Substitutions in a minibinder against a DUF4440 domain protein

An arginine on a strand stands out in this mostly helical site on a DUF4440 domain-containing protein from Bacteroidota, placing a positive charge beside a patch of leucines and valines.

Target sequence: MKDQIMTNKQQIELVMTAFVKAGDNSDINLLDVVLHEDFRVTSNRFMGTSGVTVIDKKQYIANVRKGVFGGIPRKMKIESINYCESIANVTLRLESAENHFVSYNSLFLDFDNRWKLIHNLAVVNAK

Starting binder, 66 residues: MTLKEFLESAPESAKDDVIVYGAVLYLFDKSDEELLAALKSFGFEADDESLELMKEVVEEYKKEQQ

Here is the predicted structure of the unmutated complex.
């Protein structure tokens, strides 16, 4: 019997692609699907400020809804994927018209056997 | 507009966005009702023809990942 099941790597790539596209398109429903309930974004020196900012899933989605985050098309390149059992790390490079982004992302294989993004650590630099 | 009209005329990057969304929803075993809601969120008519077309393009996408 032939079964078209995606591999773990393919699932992780799809989830990361969807996360980036959801932010770029301000698609809060897709964000809700791919983000783990305990999702956090951690930013160091966000927008040139001093200090560390931590935003949870609810806050992140609210910021996308309000237009504070996202809404700008970006090209994505996956630099690396590493996974072991139920955890994964993905390094992304992203490029918009005016900025370069690097992000380190952690995913969990959740109890429903879905890969979900649990942590995003990112830096933004002007081109 | 319908999904069919969109797929026939839109830029490849815009089509890819919609297909990736559909693929994630199927990967997460979302219901037909949730898929119809997704079609509406993209601005498409949420009818049975568009739902079935989405399922077809997602299945083709999955084959390409093999």

That arginine is target R114, which meets binder F28 and D29 in the starting design. The binder's second helix supplies most of the interface, and its fourth helix reaches toward the target's N-terminal end. All structures and binding outcomes here come from prediction, not measurement.

Each variant is made from, and compared with, the parent, meaning the best design so far. Substitutions are always in the binder.

1. Problem: Binder D16, in the second helix, only grazes target K21. What does reversing its charge with D16R do? Solution: The variant is predicted to bind more weakly and cannot be placed reliably on the target. An arginine near the target's lysine may introduce repulsion where the aspartate offers a mild attraction.

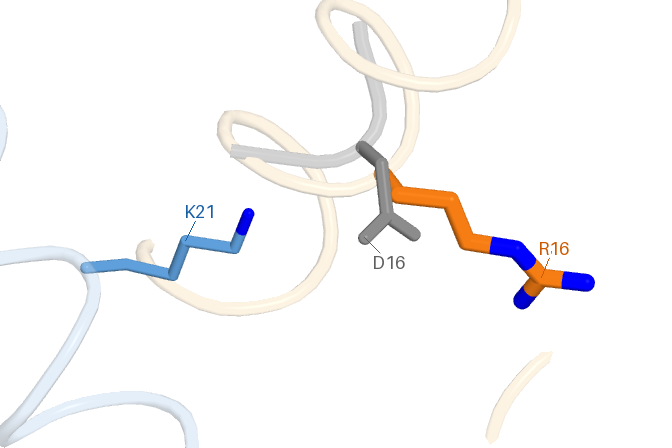
D16R beside target K21, with the old side chain in gray, the new one in orange and the target in blue. Here and below, any dashes link polar atoms that lie close in one sampled model; the text goes by what most predictions agree on, which may be fewer bonds.

2. Problem: Binder F28 rests against target V15, V33, R114 and K116, and forms a backbone hydrogen bond with R114. How does F28L fare? Solution: Predicted binding is weaker, with no dependable binding geometry. Leucine keeps the hydrophobic character, but probably cannot cover as much of this patch as the broad aromatic ring does.

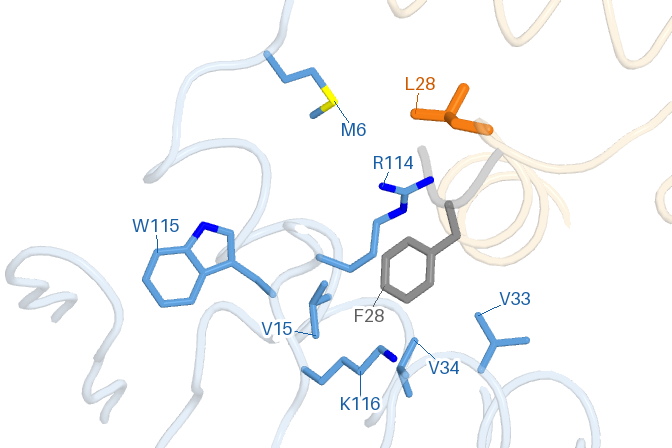
F28L laid onto the parent's pose, among target residues including V15, V33, R114 and K116.

3. Problem: In the second helix, Y21 lies against target D27 and L30, and V24 against target L14 and L30. What follows from Y21A with V24I? Solution: The pair is predicted to bind more weakly, and its placement is uncertain. One substitution removes a ring and the other adds bulk at a packed position, so either could be responsible.

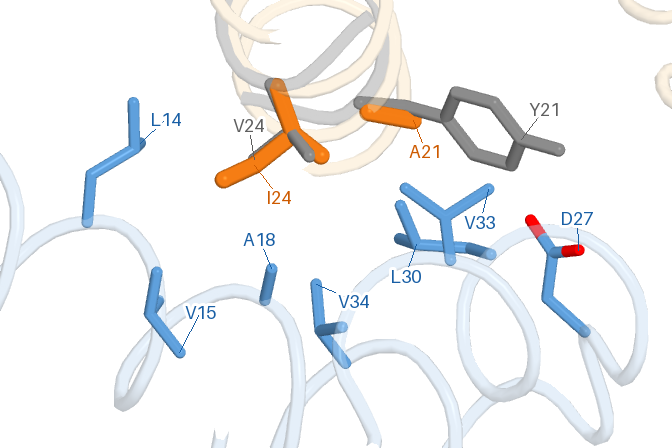
Y21A and V24I, with nearby target residues including L14, D27 and L30.

4. Problem: Binder D16 brushes target K21, while V20, a turn along the helix, sits against target T17, A18 and K21. What happens with D16W and V20P? Solution: This variant is expected to bind more weakly, and no clear arrangement emerges. Proline lacks the backbone amide hydrogen that a helix relies on and may distort it, though the bulky tryptophan could also contribute.

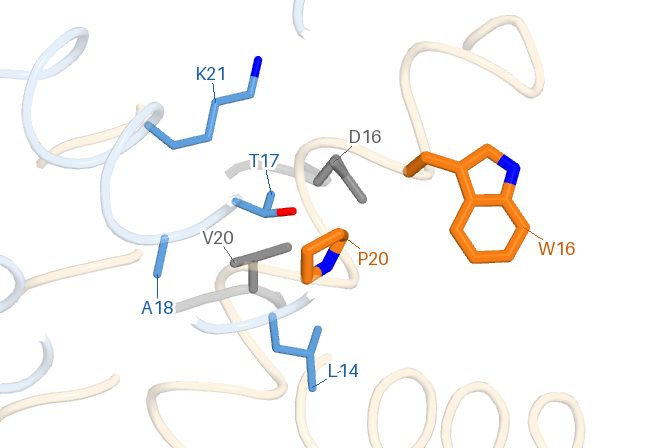
D16W and V20P with target L14, T17, A18 and K21.

5. Problem: Binder L25, in the second helix, makes only glancing contact with target V33. Does L25V change anything? Solution: It is predicted to bind more weakly, without a trustworthy pose. So light a contact hardly explains the loss; one possibility is that valine, which branches close to the backbone, supports the helix less well.

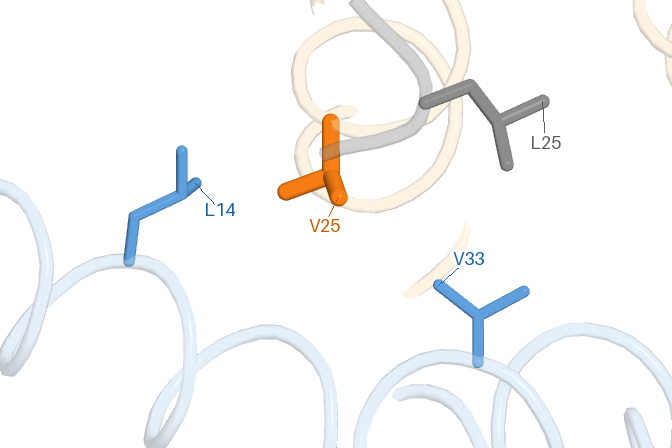
L25V laid onto the parent's pose, near target L14 and V33.

6. Problem: Binder V20 contacts target T17, A18 and K21, and F28 contacts target V15, V33, R114 and K116. How does V20Q with F28K compare? Solution: Predicted binding is about the same, and the parent stays. The binder sits differently, however, and neither new residue keeps a consistent contact. The tie therefore gives no evidence that glutamine and lysine suit the original sites.

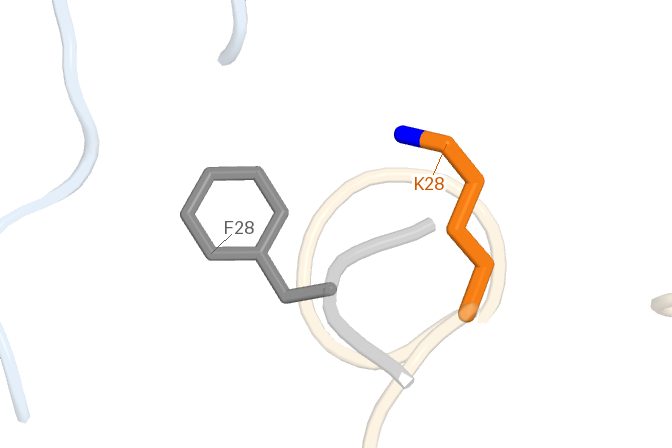
F28K with the parent laid onto the new pose, where no target residue is near enough to draw.

7. Problem: Binder D17 forms a salt bridge with target K21 and a hydrogen bond with target N25, while Y61, in the fourth helix, leans on target L14. What comes of D17M with Y61K? Solution: Binding is modelled as weaker, and the new contacts cannot be read with confidence. Methionine cannot form the salt bridge, and lysine brings charge toward a leucine; either may matter.

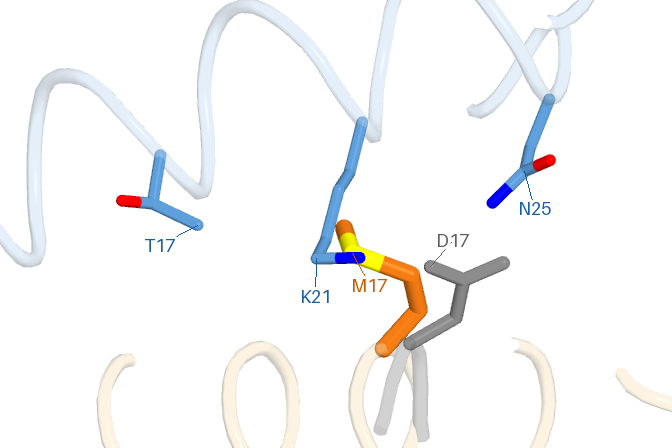
D17M laid onto the parent's pose, with target T17, K21 and N25.

8. Problem: Binder Y21 touches target D27 and L30, and F28 covers the patch around target V15 and V33. What is the effect of Y21R with F28W? Solution: The variant is predicted to bind more weakly and finds no convincing placement. Arginine could in principle pair with target D27, but no net benefit appears. Tryptophan may be too large, although the two effects cannot be separated.

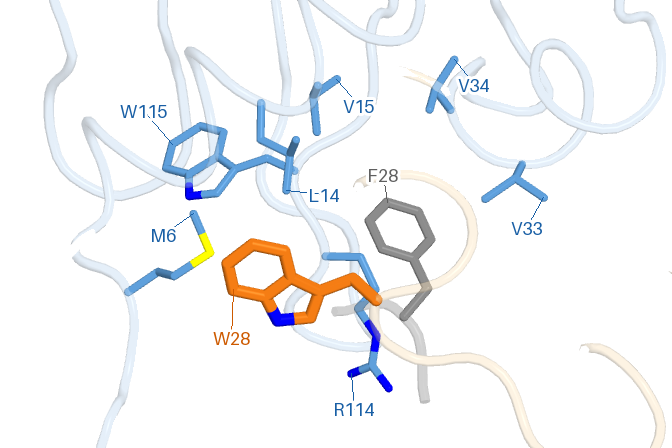
F28W laid onto the parent's pose, with target residues including V15, V33 and R114.

9. Problem: Binder F42, in the third helix, has no lasting target contact, and K62, in the fourth, just reaches target Q4. What do F42Y and K62F do together? Solution: The variant is predicted to bind far more tightly and becomes the parent. The Y42 side chain hydrogen-bonds to target D27, and F62 settles against target I5 and M6. Binder D29 loses its salt bridge to target R114, and binder K63 leaves target Q4. The new contacts plausibly outweigh these losses, but neither substitution can be credited alone.

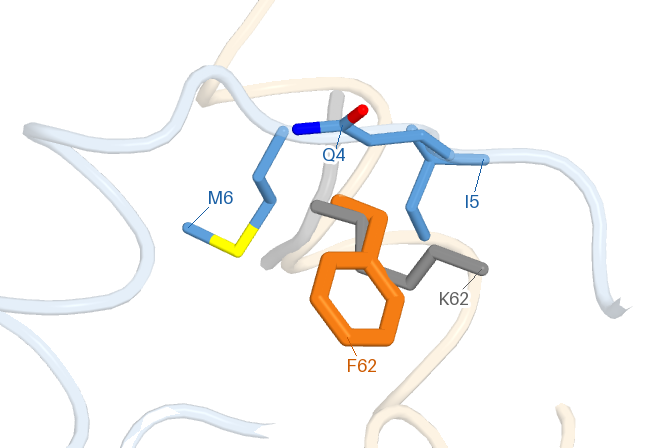
K62F with target Q4, I5 and M6.

10. Problem: Binder L27, late in the second helix, lies against target Q11, and D29, in the following loop, now pairs with target K2. How does L27D with D29G fare? Solution: Predicted binding is far weaker. The new aspartate contacts target M6 and makes a backbone hydrogen bond to target R114, which G29 scarcely reaches; binder Y61 gains contact with target L14. Putting a charge in a packed position may be costly, as may losing the salt bridge.

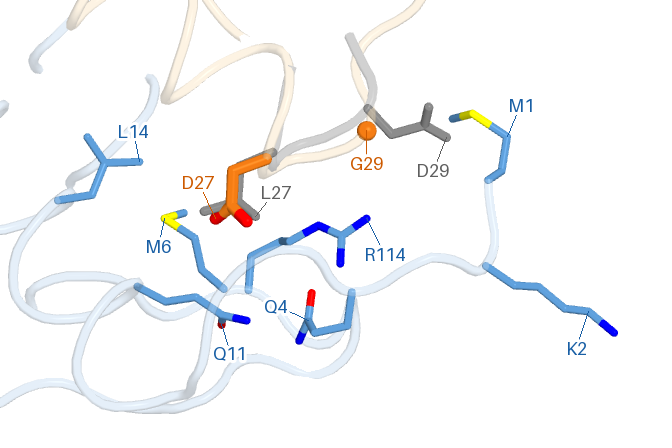
L27D and D29G, with target residues including K2, M6, Q11 and R114.

11. Problem: Binder S41, in the third helix, lightly touches target N29. What does S41R bring? Solution: Predicted binding is essentially unchanged, so the substitution is not kept. R41 lies along target N29, while binder L25 loses its contact with target V33. The gain and the loss may offset each other.

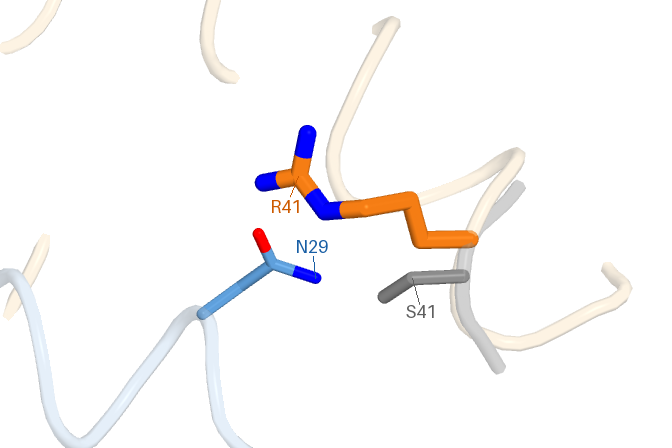
S41R beside target N29.

12. Problem: Binder Y21 now rests against target D27, N29 and L30. What happens with Y21A alone? Solution: The variant is predicted to bind more tightly and is carried forward. A21 only skims target L30, but binder Y42 now nestles against target D27, binder K30 meets target V33, and binder D29 regains its salt bridge to target R114. Removing the ring may let these neighbors settle closer. This casts suspicion on V24I in variant 3, although that variant also lacks Y42 and F62.

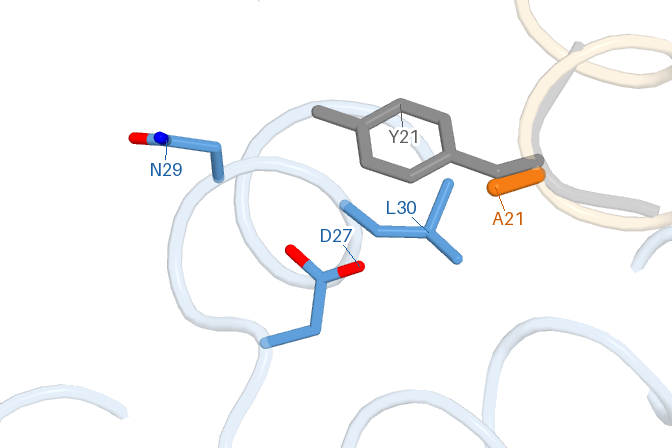
Y21A with target D27, N29 and L30.

13. Problem: Binder D29 forms salt bridges with target K2 and R114, and Q65, in the fourth helix, makes a backbone hydrogen bond to target Q10. What results from D29G with Q65H? Solution: The variant is expected to bind about as tightly, and the parent is retained. H65 keeps the backbone bond, while G29 hardly contacts target R114. The salt bridges appear dispensable, which points to L27D as the likelier cause of the loss in variant 10.

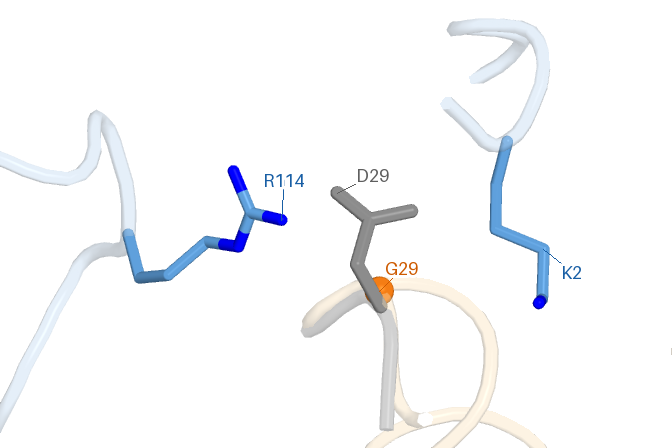
D29G with target K2 and R114.

14. Problem: Binder V24 sits against target L14 and L30. How does V24T, which swaps a methyl for a hydroxyl, compare? Solution: Modelled binding holds level, and valine stays. T24 contacts target A18 and L30, while binder A23 loses touch with target L14. Threonine's similar size and branching probably preserve enough of the fit.

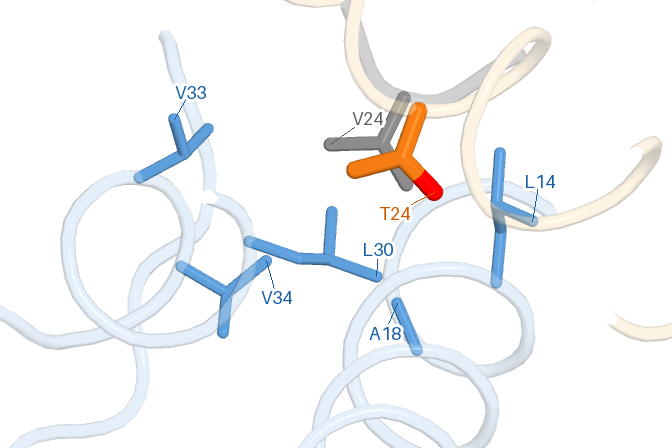
V24T among target L14, A18, L30, V33 and V34.

15. Problem: Binder L27 contacts target Q11, and the loop residue K30 contacts target V33. What do L27K and K30M do? Solution: The pair is predicted to bind far more weakly, with no reliable docked arrangement. Together with variant 10, this suggests that binder position 27 tolerates neither charge, although both variants carry a second substitution.

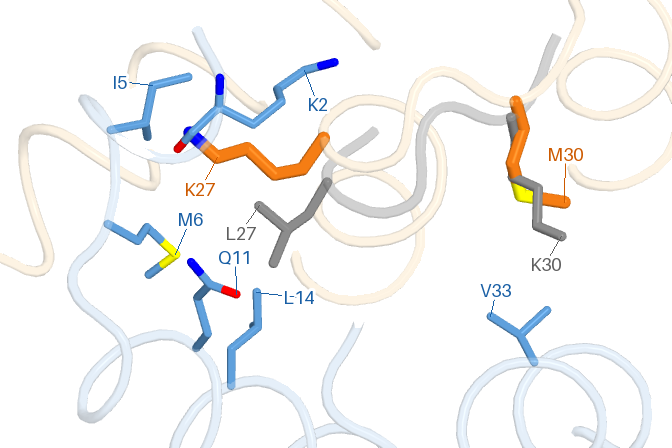
L27K and K30M laid onto the parent's pose, with target residues including K2, Q11 and V33.

16. Problem: Binder F28 still lies among target V15, V33, R114 and K116. What is the effect of F28W on its own? Solution: Binding is predicted to be far weaker. W28 keeps those partners and adds a backbone hydrogen bond to target R114, and binder V24 reaches target V34. However, binder L25 and K30 both lose target V33, and binder D29 loses its bridge to target R114. The larger ring seems to fit at its neighbors' expense.

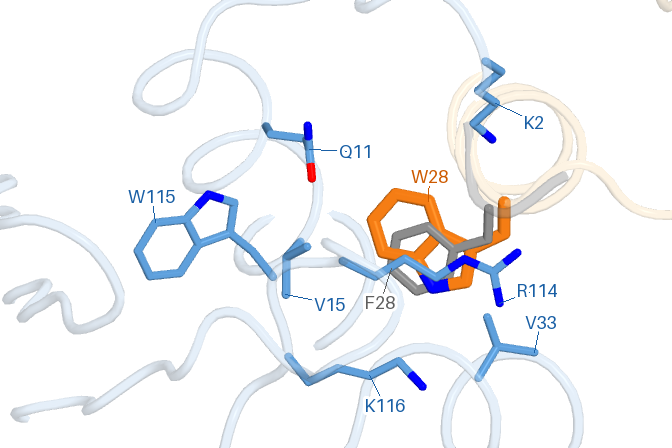
F28W with target residues including V15, V33, R114 and K116.

17. Problem: In this parent, binder L25 rests against target V33. What does L25F do? Solution: Predicted binding stays much the same, and leucine is retained. F25 reaches target L30 as well as V33 without evident benefit. This position apparently has room for a larger hydrophobic side chain, whereas the smaller valine fares worse in the starting design.

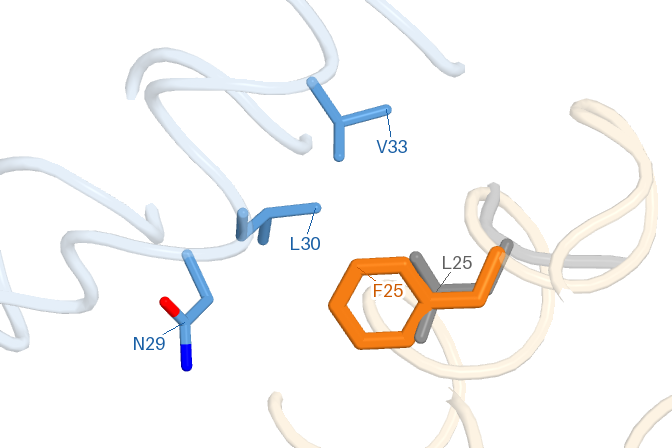
L25F with target N29, L30 and V33.

18. Problem: The ring of binder F28 contacts target V15, V33, R114 and K116. How does the polar substitution F28Q fare? Solution: The variant is predicted to bind far more weakly. Q28 touches target V33 and R114, with a backbone hydrogen bond to the latter, but misses V15 and K116. Binder L27 trades target Q11 for a backbone hydrogen bond to target K2, and binder D29 loses its bridge to target R114. A flexible amide is probably a poor replacement for the ring's nonpolar surface.

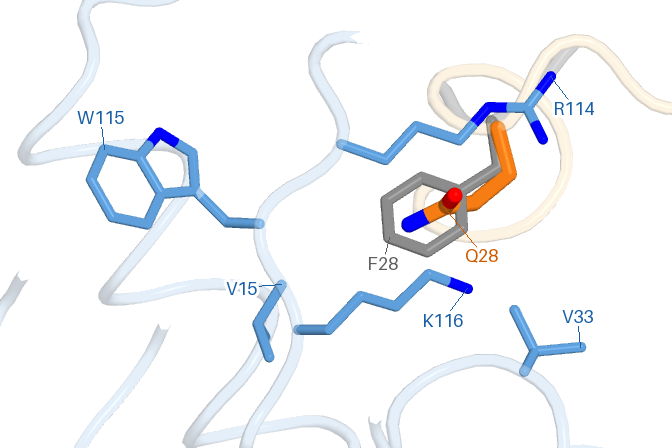
F28Q with target V15, V33, R114, W115 and K116.

19. Problem: Binder S41 still only brushes target N29. What does S41R do in a parent that carries Y21A? Solution: It is predicted to bind more tightly and is kept. R41 again lies along target N29, this time without binder L25 losing target V33. Since Y21 also contacts target N29 in the earlier parent, its removal may leave the arginine more room.

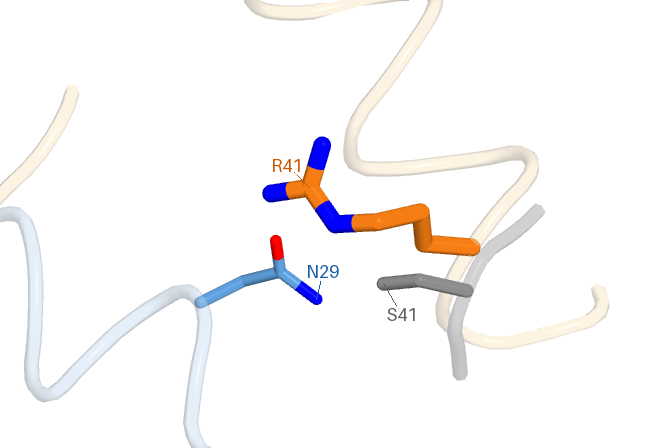
S41R next to target N29.

The best design overall carries Y21A, S41R, F42Y and K62F. It is predicted to bind far more tightly than the starting design, with a confidently modelled interface.

Final binder: MTLKEFLESAPESAKDDVIVAGAVLYLFDKSDEELLAALKRYGFEADDESLELMKEVVEEYFKEQQ

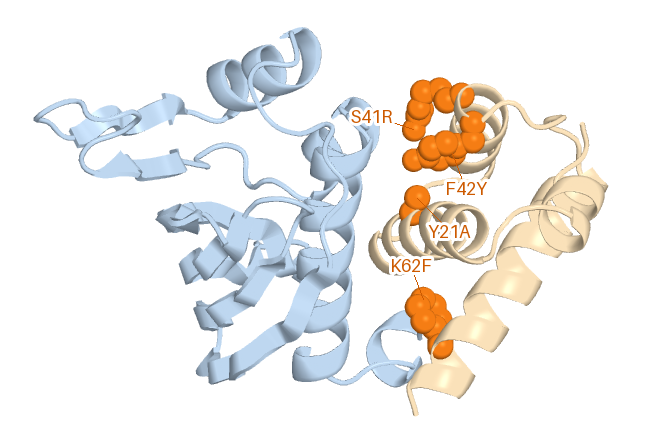
The whole final complex, with the target in pale blue, the binder in pale orange and the side chains that differ from the start as orange spheres.

The predictions favor a binder whose second helix presents a largely nonpolar face: V20, A23 and V24 against target L14, A18 and L30, a leucine or phenylalanine at 25 against target V33, and L27 against target Q11. The clearest preference is for phenylalanine at 28, among target V15, V33, R114 and K116. Position 24 also accepts threonine. Binder D17 supplies a polar link to target K21 and N25, though it is never tested alone, while the salt bridges of D29 appear optional.

Around this core, the predictions favor Y42 hydrogen-bonding to target D27 together with F62 against target I5 and M6. With those in place, a small alanine suits position 21, and with that alanine present, arginine suits position 41 beside target N29. They argue against leucine, tryptophan or glutamine at 28, valine at 25 and arginine at 16. Charge at 27 and proline at 20 also look best avoided, though that evidence comes only from paired substitutions.